# Substitutions in an antibody Fv against octopus profilin

The target was octopus profilin: MNSLAFAPASHYHQNSSWKKWLEHLLKNFKNLELREAGLVLHSGLTLSRSKGFKITNKELQHIGNCFCDPTIELISLNGITYCIKVFTPTQLVAFNGARYVVISKTQSMFIILLCSSPKKSRALSDWLKIAASKIIDPQP

The starting Fv, numbered sequentially along each chain, was: VH: QVQLKESGPGLVAPSQSLSITCTVSGLSSEDDADNWVRQPPGKGLEWLGMIFSNGSALYNSTLKSRLSISKDNSKSQIFLKMNSLQTIDDARYYCVRTHGYDNYILYWGQGTLVTVSA VL: QAVVTQESALTTSPGETVTLTCRSSTGAVTDDNYINWVQEKPDHLFTGLIGAEDERLPGVPARFSGSLIGDKAALTITGAQTEDEAIYFCALSYRYKFVFGGGTKLTVL

The predicted pose of the binder on its target:
Amino acid sequence: MNSLAFAPASHYHQNSSWKKWLEHLLKNFKNLELREAGLVLHSGLTLSRSKGFKITNKELQHIGNCFCDPTIELISLNGITYCIKVFTPTQLVAFNGARYVVISKTQSMFIILLCSSPKKSRALSDWLKIAASKIIDPQP
Amino acid sequence: QVQLKESGPGLVAPSQSLSITCTVSGLSSEDDADNWVRQPPGKGLEWLGMIFSNGSALYNSTLKSRLSISKDNSKSQIFLKMNSLQTIDDARYYCVRTHGYDNYILYWGQGTLVTVSA
Amino acid sequence: QAVVTQESALTTSPGETVTLTCRSSTGAVTDDNYINWVQEKPDHLFTGLIGAEDERLPGVPARFSGSLIGDKAALTITGAQTEDEAIYFCALSYRYKFVFGGGTKLTVL
């Protein structure tokens, strides 16, 4: 089940609702080999993250640049370098061996998922694009 | 249903510039891309370049110095400009919409014929 | 620069199964190449058939299927029909930049 009822409601802006949303995502999509996730504002503030998810400000800034510059070929996350496979105005998918990073960009945040399968990365990216389109971005 | 329609000059003198407009009707995703493809008479297809909704563009590397692709989202139009035309640029020019994630070729325009002659 | 090679022509009969292939000069064709198959009918009528190696586009008859076979991409028409007489192009892409094959003229007699 991938119901959008699990996305935070538009009137709900507390960090606890983002944490519950992320926990539910990880639990319901374990069969897609989703390992880690983070919700990170473009400003650098992490709204919620799974255990083990890490991103530096330098890594985040470079990821942001990839959504505007299609000539960039690599990203890094937690010191690991990934080759970009998909880049659109709202989606980025990158890989290192069997590790895949799936990112959706909203107006104010990146939703960053790590998974371990090429086919699962496509399903996650498709789902994430839909879920992200229905999230009302928090304001500063 | 998305429809793509190219409009171009038909005949262009050698060494002049080509401008072609693709008008898009129907719904589209912000992650779809619009491509220019040409087919010279009796020959195969050649990809020229593409543009995303945010204006980011990629070009065929052998033609990049002569090409410019732009768009006007408010008019749902995509533009191709090519400089320094010669007779080798005779072709039917198509706009082609692709899905941004997996680059599916979704829709083709009918194409517009361009002939370079004095 | 990659060169994408297809059979120049194939002949089949109604009801027969035919397979068109697509290969790259730079190595094996894989799912990283985002393979597309496109049909051209007279007069310059282009229609997408298959994307992402094996996914039929909406409205494409089930007799068309795509696959990766060995180092090549393949388009299989199971139970060919006379209206399938056309030119079929494969397109490989890397980082959204397409290279098209030369096209296969399919004749259905």
């Amino acid at each position: 089940m991938n119901s959008l009822a699990f996305a935070p409601a538009s009137h709900y802006h507390q960090n606890s609702s983002w944490k519950k949303w992320l926990e539910h995502l990880l639990k319901n999509f374990k069969n897609l080999e989703l390992r880690e996730a983070g919700l990170v504002l473009h400003s650098g503030l992490t709204l919620s993250r799974s255990k083990g998810f890490k991103i530096t400000n330098k890594e985040l800034q470079h990821i942001g640049n990839c959504f505007c510059d299609p000539t960039i070929e690599l990203i890094s996350l937690n010191g690991i370098t990934y080759c970009i496979k998909v880049f659109t105005p709202t989606q980025l998918v990158a890989f290192n061996g069997a590790r895949y990073v799936v990112i959706s960009k909203t107006q104010s945040m990146f939703i960053i998922l790590l998974c371990s399968s090429p086919k699962k990365s496509r399903a996650l990216s498709d789902w994430l694009k839909i879920a992200a389109s229905k999230i009302i971005d928090p304001q500063p | 249903q998305v429809q793509l329609k190219e409009s171009g000059p038909g005949l262009v003198a050698p060494s002049q510039s080509l401008s072609i407009t693709c008008t898009v009707s129907g719904l589209s995703s912000e992650d779809d891309a619009d491509n220019w493809v040409r087919q010279p008479p009796g020959k195969g297809l050649e990809w020229l370049g593409m543009i995303f909704s945010n204006g980011s563009a990629l070009y065929n590397s052998t033609l990049k110095s002569r090409l410019s692709i732009s768009k006007d989202n408010s008019k749902s139009q995509i533009f191709l400009k090519m400089n320094s035309l010669q007779t080798i640029d005779d072709a039917r020019y198509y706009c082609v919409r692709t899905h941004g994630y997996d680059n599916y070729i979704l829709y083709w325009g009918q194409g517009t014929l361009v002939t370079v002659s004095a | 620069q990659a060169v994408v090679t297809q059979e120049s022509a194939l002949t089949t009969s109604p009801g027969e199964t035919v397979t068109l292939t697509c290969r790259s000069s730079t190595g094996a064709v894989t799912d990283d190449n985002y393979i597309n198959w496109v049909q051209e009918k007279p007069d310059h009528l282009f229609t997408g058939l298959i994307g992402a190696e094996d996914e039929r586009l909406p409205g494409v008859p089930a007799r068309f299927s795509g696959s990766l076979i060995g180092d090549k991409a393949a388009l299989t028409i199971t139970g060919a029909q006379t209206e399938d007489e056309a030119i079929y192009f494969c397109a490989l892409s890397y980082r959204y930049k397409f290279v098209f094959g030369g096209g296969t003229k399919l004749t259905v007699l």

All structures and binding effects here are predictions, not measurements, and may be mistaken.

## 1. Heavy-chain D31F

Heavy-chain D31, in CDR-H1, packed against and hydrogen-bonded to the target's T88 and T90, and formed a salt bridge with its K129. The first candidate replaced it with phenylalanine.

Predicted binding was sharply reduced, and the starting design remained the incumbent. The candidate could not be placed reliably on the target. A phenyl ring offers neither charge nor ordinary hydrogen bonds, so it probably could not satisfy this polar site.

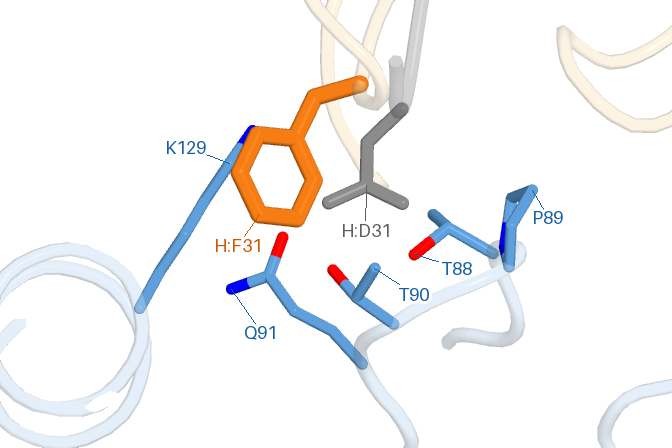
Heavy-chain D31F laid onto the earlier pose near target T88, T90 and K129, with the old side chain gray, the new one orange and target residues blue. Throughout, dashed lines are the polar contacts of just the one model drawn; the text counts only contacts that most of the models share.

## 2. Light-chain Y96M

In CDR-L3, light-chain Y96 lay against the target's F87 and hydrogen-bonded to its backbone. Methionine was substituted.

The candidate was predicted to bind better and became the incumbent. M96 gave up the hydrogen bond but packed against both V86 and F87 on the target. Heavy-chain H99 gained a hydrogen bond to target K129, while heavy-chain Y101 gained one to S125 and packing against F87. The flexible, nonpolar methionine may have fitted this hydrophobic strand more closely, allowing CDR-H3 to settle as well.

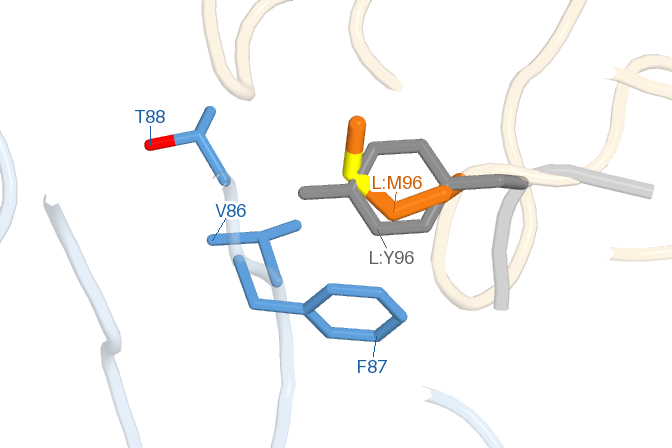
Light-chain Y96M beside target V86, F87 and T88.

## 3. Heavy-chain G100T

Heavy-chain G100, in CDR-H3, only grazed the target's T88. This candidate put threonine there.

Predicted affinity was much lower, so glycine stayed. No dependable model of the complex emerged. Glycine fits tight spaces and adopts backbone angles that β-branched residues resist, and either property could have mattered.

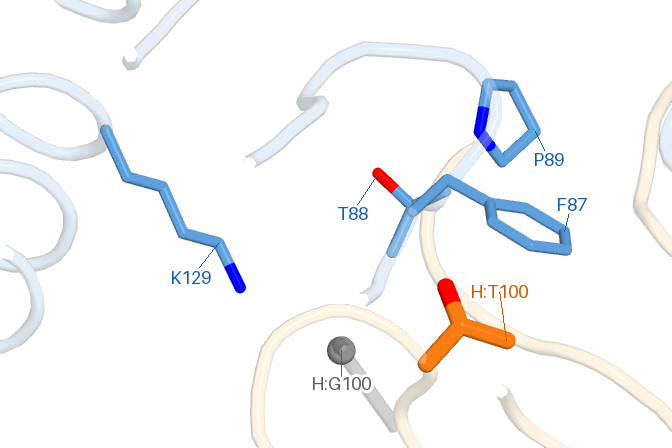
Heavy-chain G100T laid onto the earlier pose near target F87, T88 and P89.

## 4. Light-chain R95L

Light-chain R95, in CDR-L3, hydrogen-bonded to the backbone of the target's I72 and I84 and packed against E73 and F87. It was changed to leucine.

The candidate badly underperformed the incumbent in silico. L95 packed against target E73, I84 and K85, but made no hydrogen bonds and no longer reached F87. Heavy-chain Y101 also lost its contact with F87. Arginine's ability to donate hydrogen bonds to exposed backbone was probably worth more than the nonpolar surface leucine supplied.

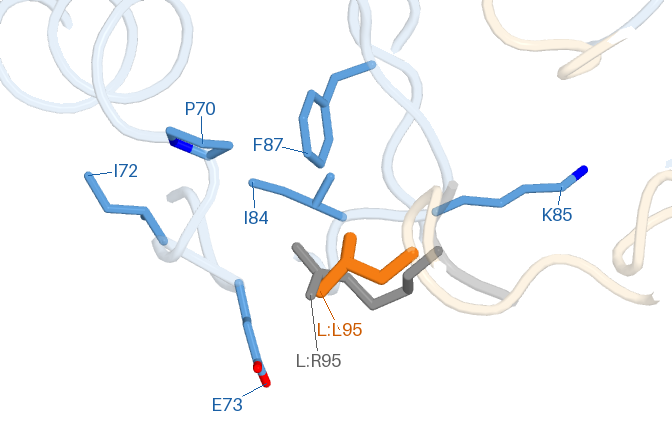
Light-chain R95L among target I72, E73, I84, K85 and F87.

## 5. Heavy-chain S53W

In CDR-H2, heavy-chain S53 made only marginal contact with the target's P89. Tryptophan took its place.

The substitution was expected to reduce affinity greatly and was not kept. With no trustworthy binding pose, contacts could not explain the result, though the bulky indole may have crowded the target or distorted its own loop.

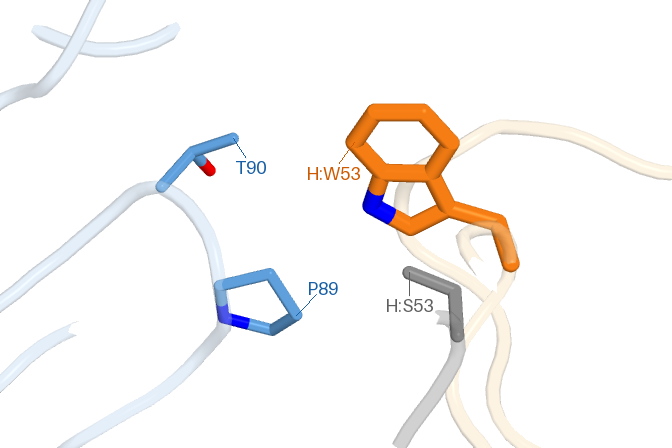
Heavy-chain S53W with target P89 and T90.

## 6. Heavy-chain S53E

The same heavy-chain serine, at the fringe of target P89, was next changed to glutamate.

Predicted binding was essentially unchanged, and the incumbent stood. E53 made no persistent contact with the target, although neighboring heavy-chain F52 gained packing against target T88. A flexible, charged side chain can point into solvent, which may explain why glutamate was tolerated where tryptophan was not.

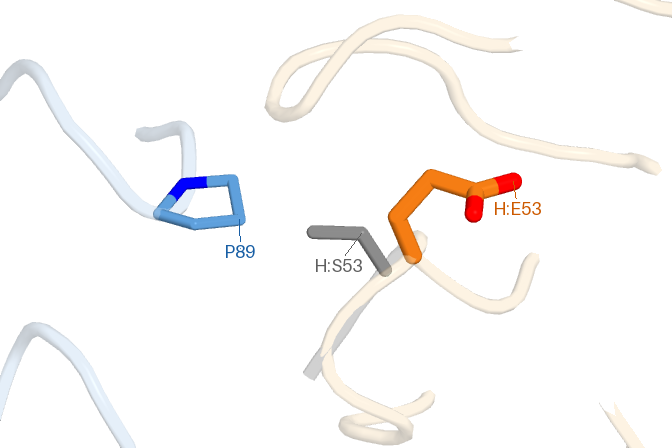
Heavy-chain S53E near target P89.

## 7. Heavy-chain Y101L

Heavy-chain Y101, in CDR-H3, packed against the target's V86, F87, Q91, V93 and S125 and hydrogen-bonded to S125 and D126. This candidate carried leucine instead.

Predicted binding was improved, making this the new incumbent. L101 packed against target V86, F87, T88 and Q91, gaining T88 while giving up V93 and the helix residues S125 and D126. A compact aliphatic side chain apparently suited the strand surface well enough to outweigh the lost hydrogen bonds, whose value is often offset by the cost of shedding water.

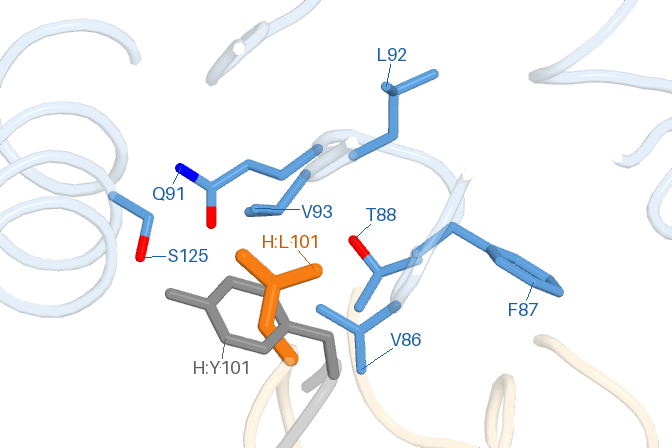
Heavy-chain Y101L with target V86, F87, T88, Q91, V93 and S125.

## 8. Heavy-chain D102R

The adjacent heavy-chain D102 packed against the target's R122 and formed a salt bridge with it, but also sat close to the negatively charged D126. Arginine reversed the charge at this position.

The candidate outperformed the incumbent in silico and replaced it. R102 formed a salt bridge with target D126 and still packed against R122, now its like-charged neighbor. Heavy-chain F52 and L58 gained contacts with target P70 and T71, respectively. Since both residues met attraction and repulsion, charge alone did not explain the preference. Arginine's longer reach may have allowed better geometry.

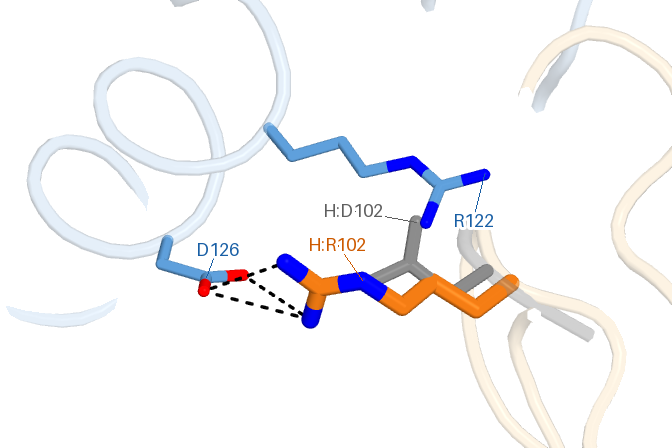
Heavy-chain D102R beside target R122 and D126.

## 9. Heavy-chain G100V

Heavy-chain G100, still only brushing the target's T88, was replaced by valine.

This candidate was predicted to bind far worse, and glycine was retained. V100 packed against target T88, and heavy-chain L101 reached K129. However, heavy-chain D31 lost its hydrogen bonds to T88 and T90 and its packing against T88. Added bulk seemed to disrupt that polar network, a cost that could also account for the result with similarly shaped threonine.

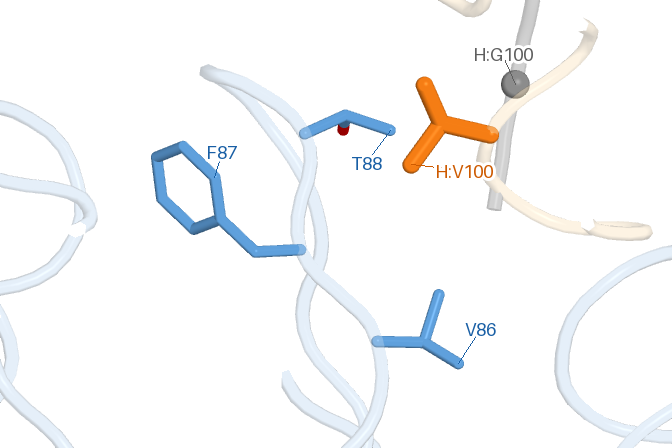
Heavy-chain G100V next to target V86, F87 and T88.

## 10. Light-chain M96I

Light-chain M96 rested against the target's V86 and F87. Isoleucine, similar in size but branched, was substituted.

Predicted affinity was lower, so methionine stayed. I96 retained only the contact with target F87, and heavy-chain L58 lost its own packing there. Neither isoleucine nor the original tyrosine packed against V86, suggesting that methionine's unbranched shape mattered beyond its hydrophobicity.

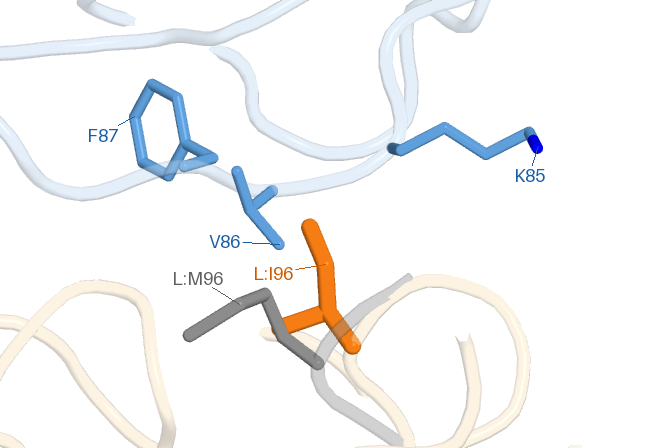
Light-chain M96I with target K85, V86 and F87.

## 11. Light-chain R95W

In the incumbent, light-chain R95 hydrogen-bonded to the backbone of the target's P70, I72 and I84 and packed against E73 and F87. This candidate introduced tryptophan.

Predicted binding was reduced, and arginine was kept. W95 packed broadly over target P70 through E73, I84 and F87, but preserved only the hydrogen bond to I84. Heavy-chain R102 gained a hydrogen bond to the target's R122 backbone, while heavy-chain F52 and L58 lost their respective contacts with P70 and T71. As with leucine, packing apparently could not replace arginine's hydrogen bonds to the target backbone.

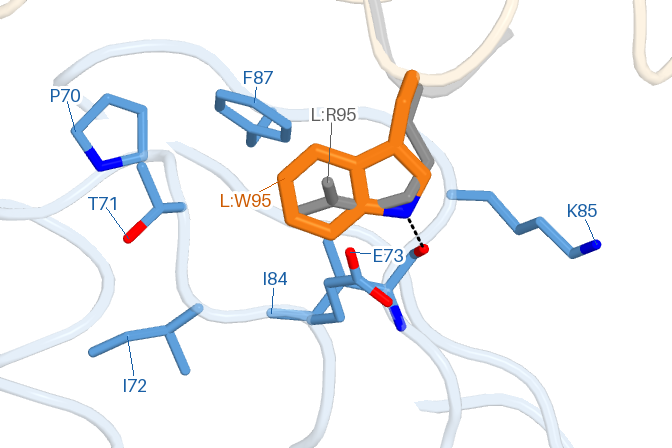
Light-chain R95W among target P70, T71, I72, E73, I84 and F87.

## 12. Heavy-chain L101Y

Heavy-chain L101 packed against the target's V86, F87, T88 and Q91. Tyrosine was restored, this time with heavy-chain R102 beside it.

The reversion underperformed in silico, leaving leucine in place. Y101 packed against target V86 and S125 and hydrogen-bonded to D126 and the R122 backbone, but did not pack against F87, T88 or Q91. Heavy-chain L58 also lost contact with F87. Leucine was thus favored with either neighbor at position 102, probably because its fit to the strand counted for more than polar links to the helix.

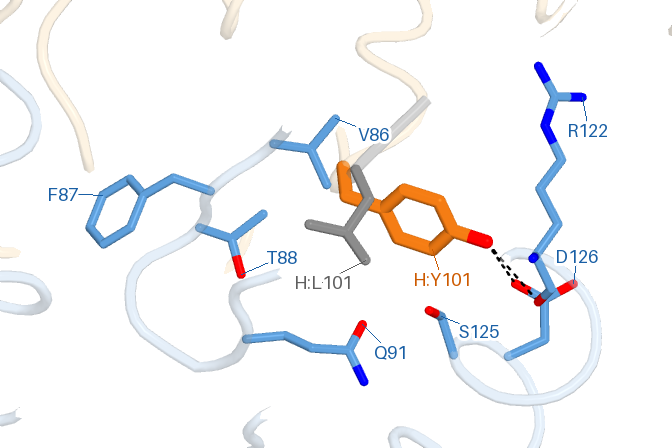
Heavy-chain L101Y with target V86, F87, T88, Q91, R122, S125 and D126.

## 13. Light-chain Y34D

Light-chain Y34, in CDR-L1, packed against the target's V86 and R122. It was changed to aspartate.

The substitution was expected to reduce affinity severely and was dropped. D34 formed a salt bridge with target R122, but the ring's packing disappeared, as did the salt bridge from light-chain E53 to R122 and the contact between heavy-chain L58 and target F87. The candidate seemingly traded one ion pair for another while leaving V86 less well covered.

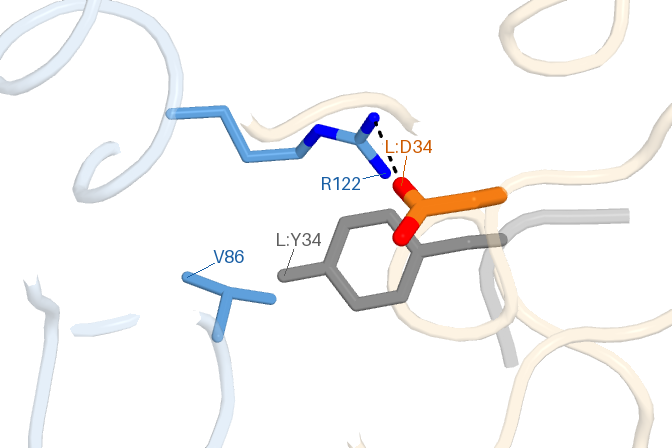
Light-chain Y34D beside target V86 and R122.

## 14. Heavy-chain L58Y

In CDR-H2, heavy-chain L58 lay against the target's P70, T71 and F87. Tyrosine was substituted.

The candidate was predicted to bind worse, so the incumbent held. Y58 touched the same target residues. Heavy-chain S56 gained a hydrogen bond to the target's C68 backbone, while heavy-chain F52 lost contact with P70. These changes did not clearly explain the outcome, although the larger ring may have shifted the loop.

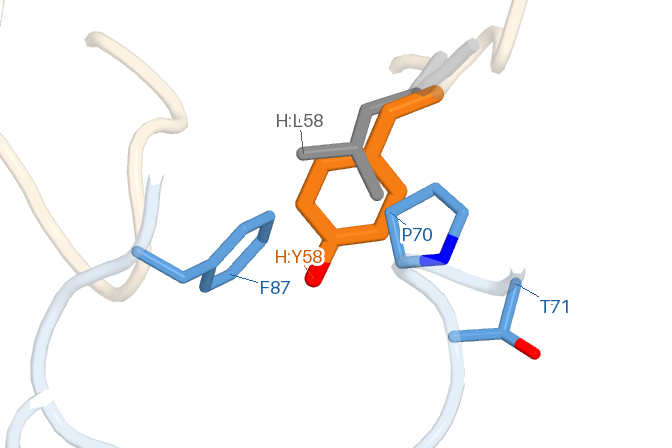
Heavy-chain L58Y against target P70, T71 and F87.

## The final design and the target's preferences

The best design combined light-chain Y96M with heavy-chain Y101L/D102R. It had a confidently modelled interface and was predicted to bind far better than the starting Fv.

Its sequence was: VH: QVQLKESGPGLVAPSQSLSITCTVSGLSSEDDADNWVRQPPGKGLEWLGMIFSNGSALYNSTLKSRLSISKDNSKSQIFLKMNSLQTIDDARYYCVRTHGLRNYILYWGQGTLVTVSA VL: QAVVTQESALTTSPGETVTLTCRSSTGAVTDDNYINWVQEKPDHLFTGLIGAEDERLPGVPARFSGSLIGDKAALTITGAQTEDEAIYFCALSYRMKFVFGGGTKLTVL

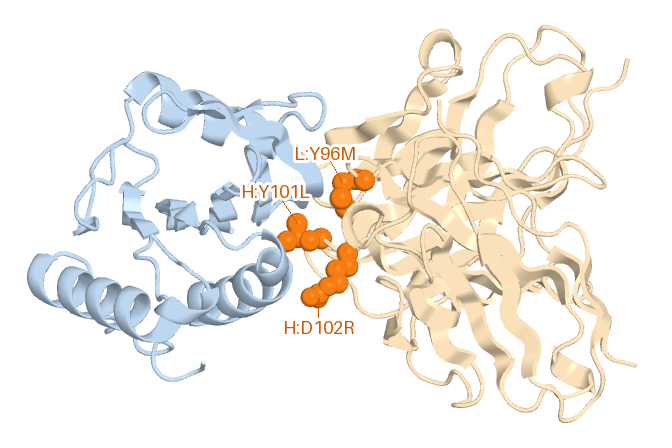
The final complex, with the target pale blue, the binder pale orange and the side chains that differ from the start as orange spheres.

The predictions favored well-fitted nonpolar side chains around the target's V86 and F87: methionine at light-chain 96 and leucine at heavy-chain 58 and 101, each preferred to tyrosine. Heavy-chain F52 also covered F87, whereas light-chain Y34 covered V86 and R122 and was better left as a ring than made acidic.

Around this core, they favored specific polar partners: aspartate at heavy-chain 31 for target T88, T90 and K129, arginine at light-chain 95 for the backbone of P70, I72 and I84, and arginine at heavy-chain 102 for D126. Light-chain D32 and E53, which were never varied, paired with target K85 and R122.

The predictions argued against hydrophobic replacements at heavy-chain 31 or light-chain 95, β-branched residues at heavy-chain 100 or light-chain 96, and a bulky ring at heavy-chain 53. A new contact was generally not worth having if it disrupted those of neighboring residues.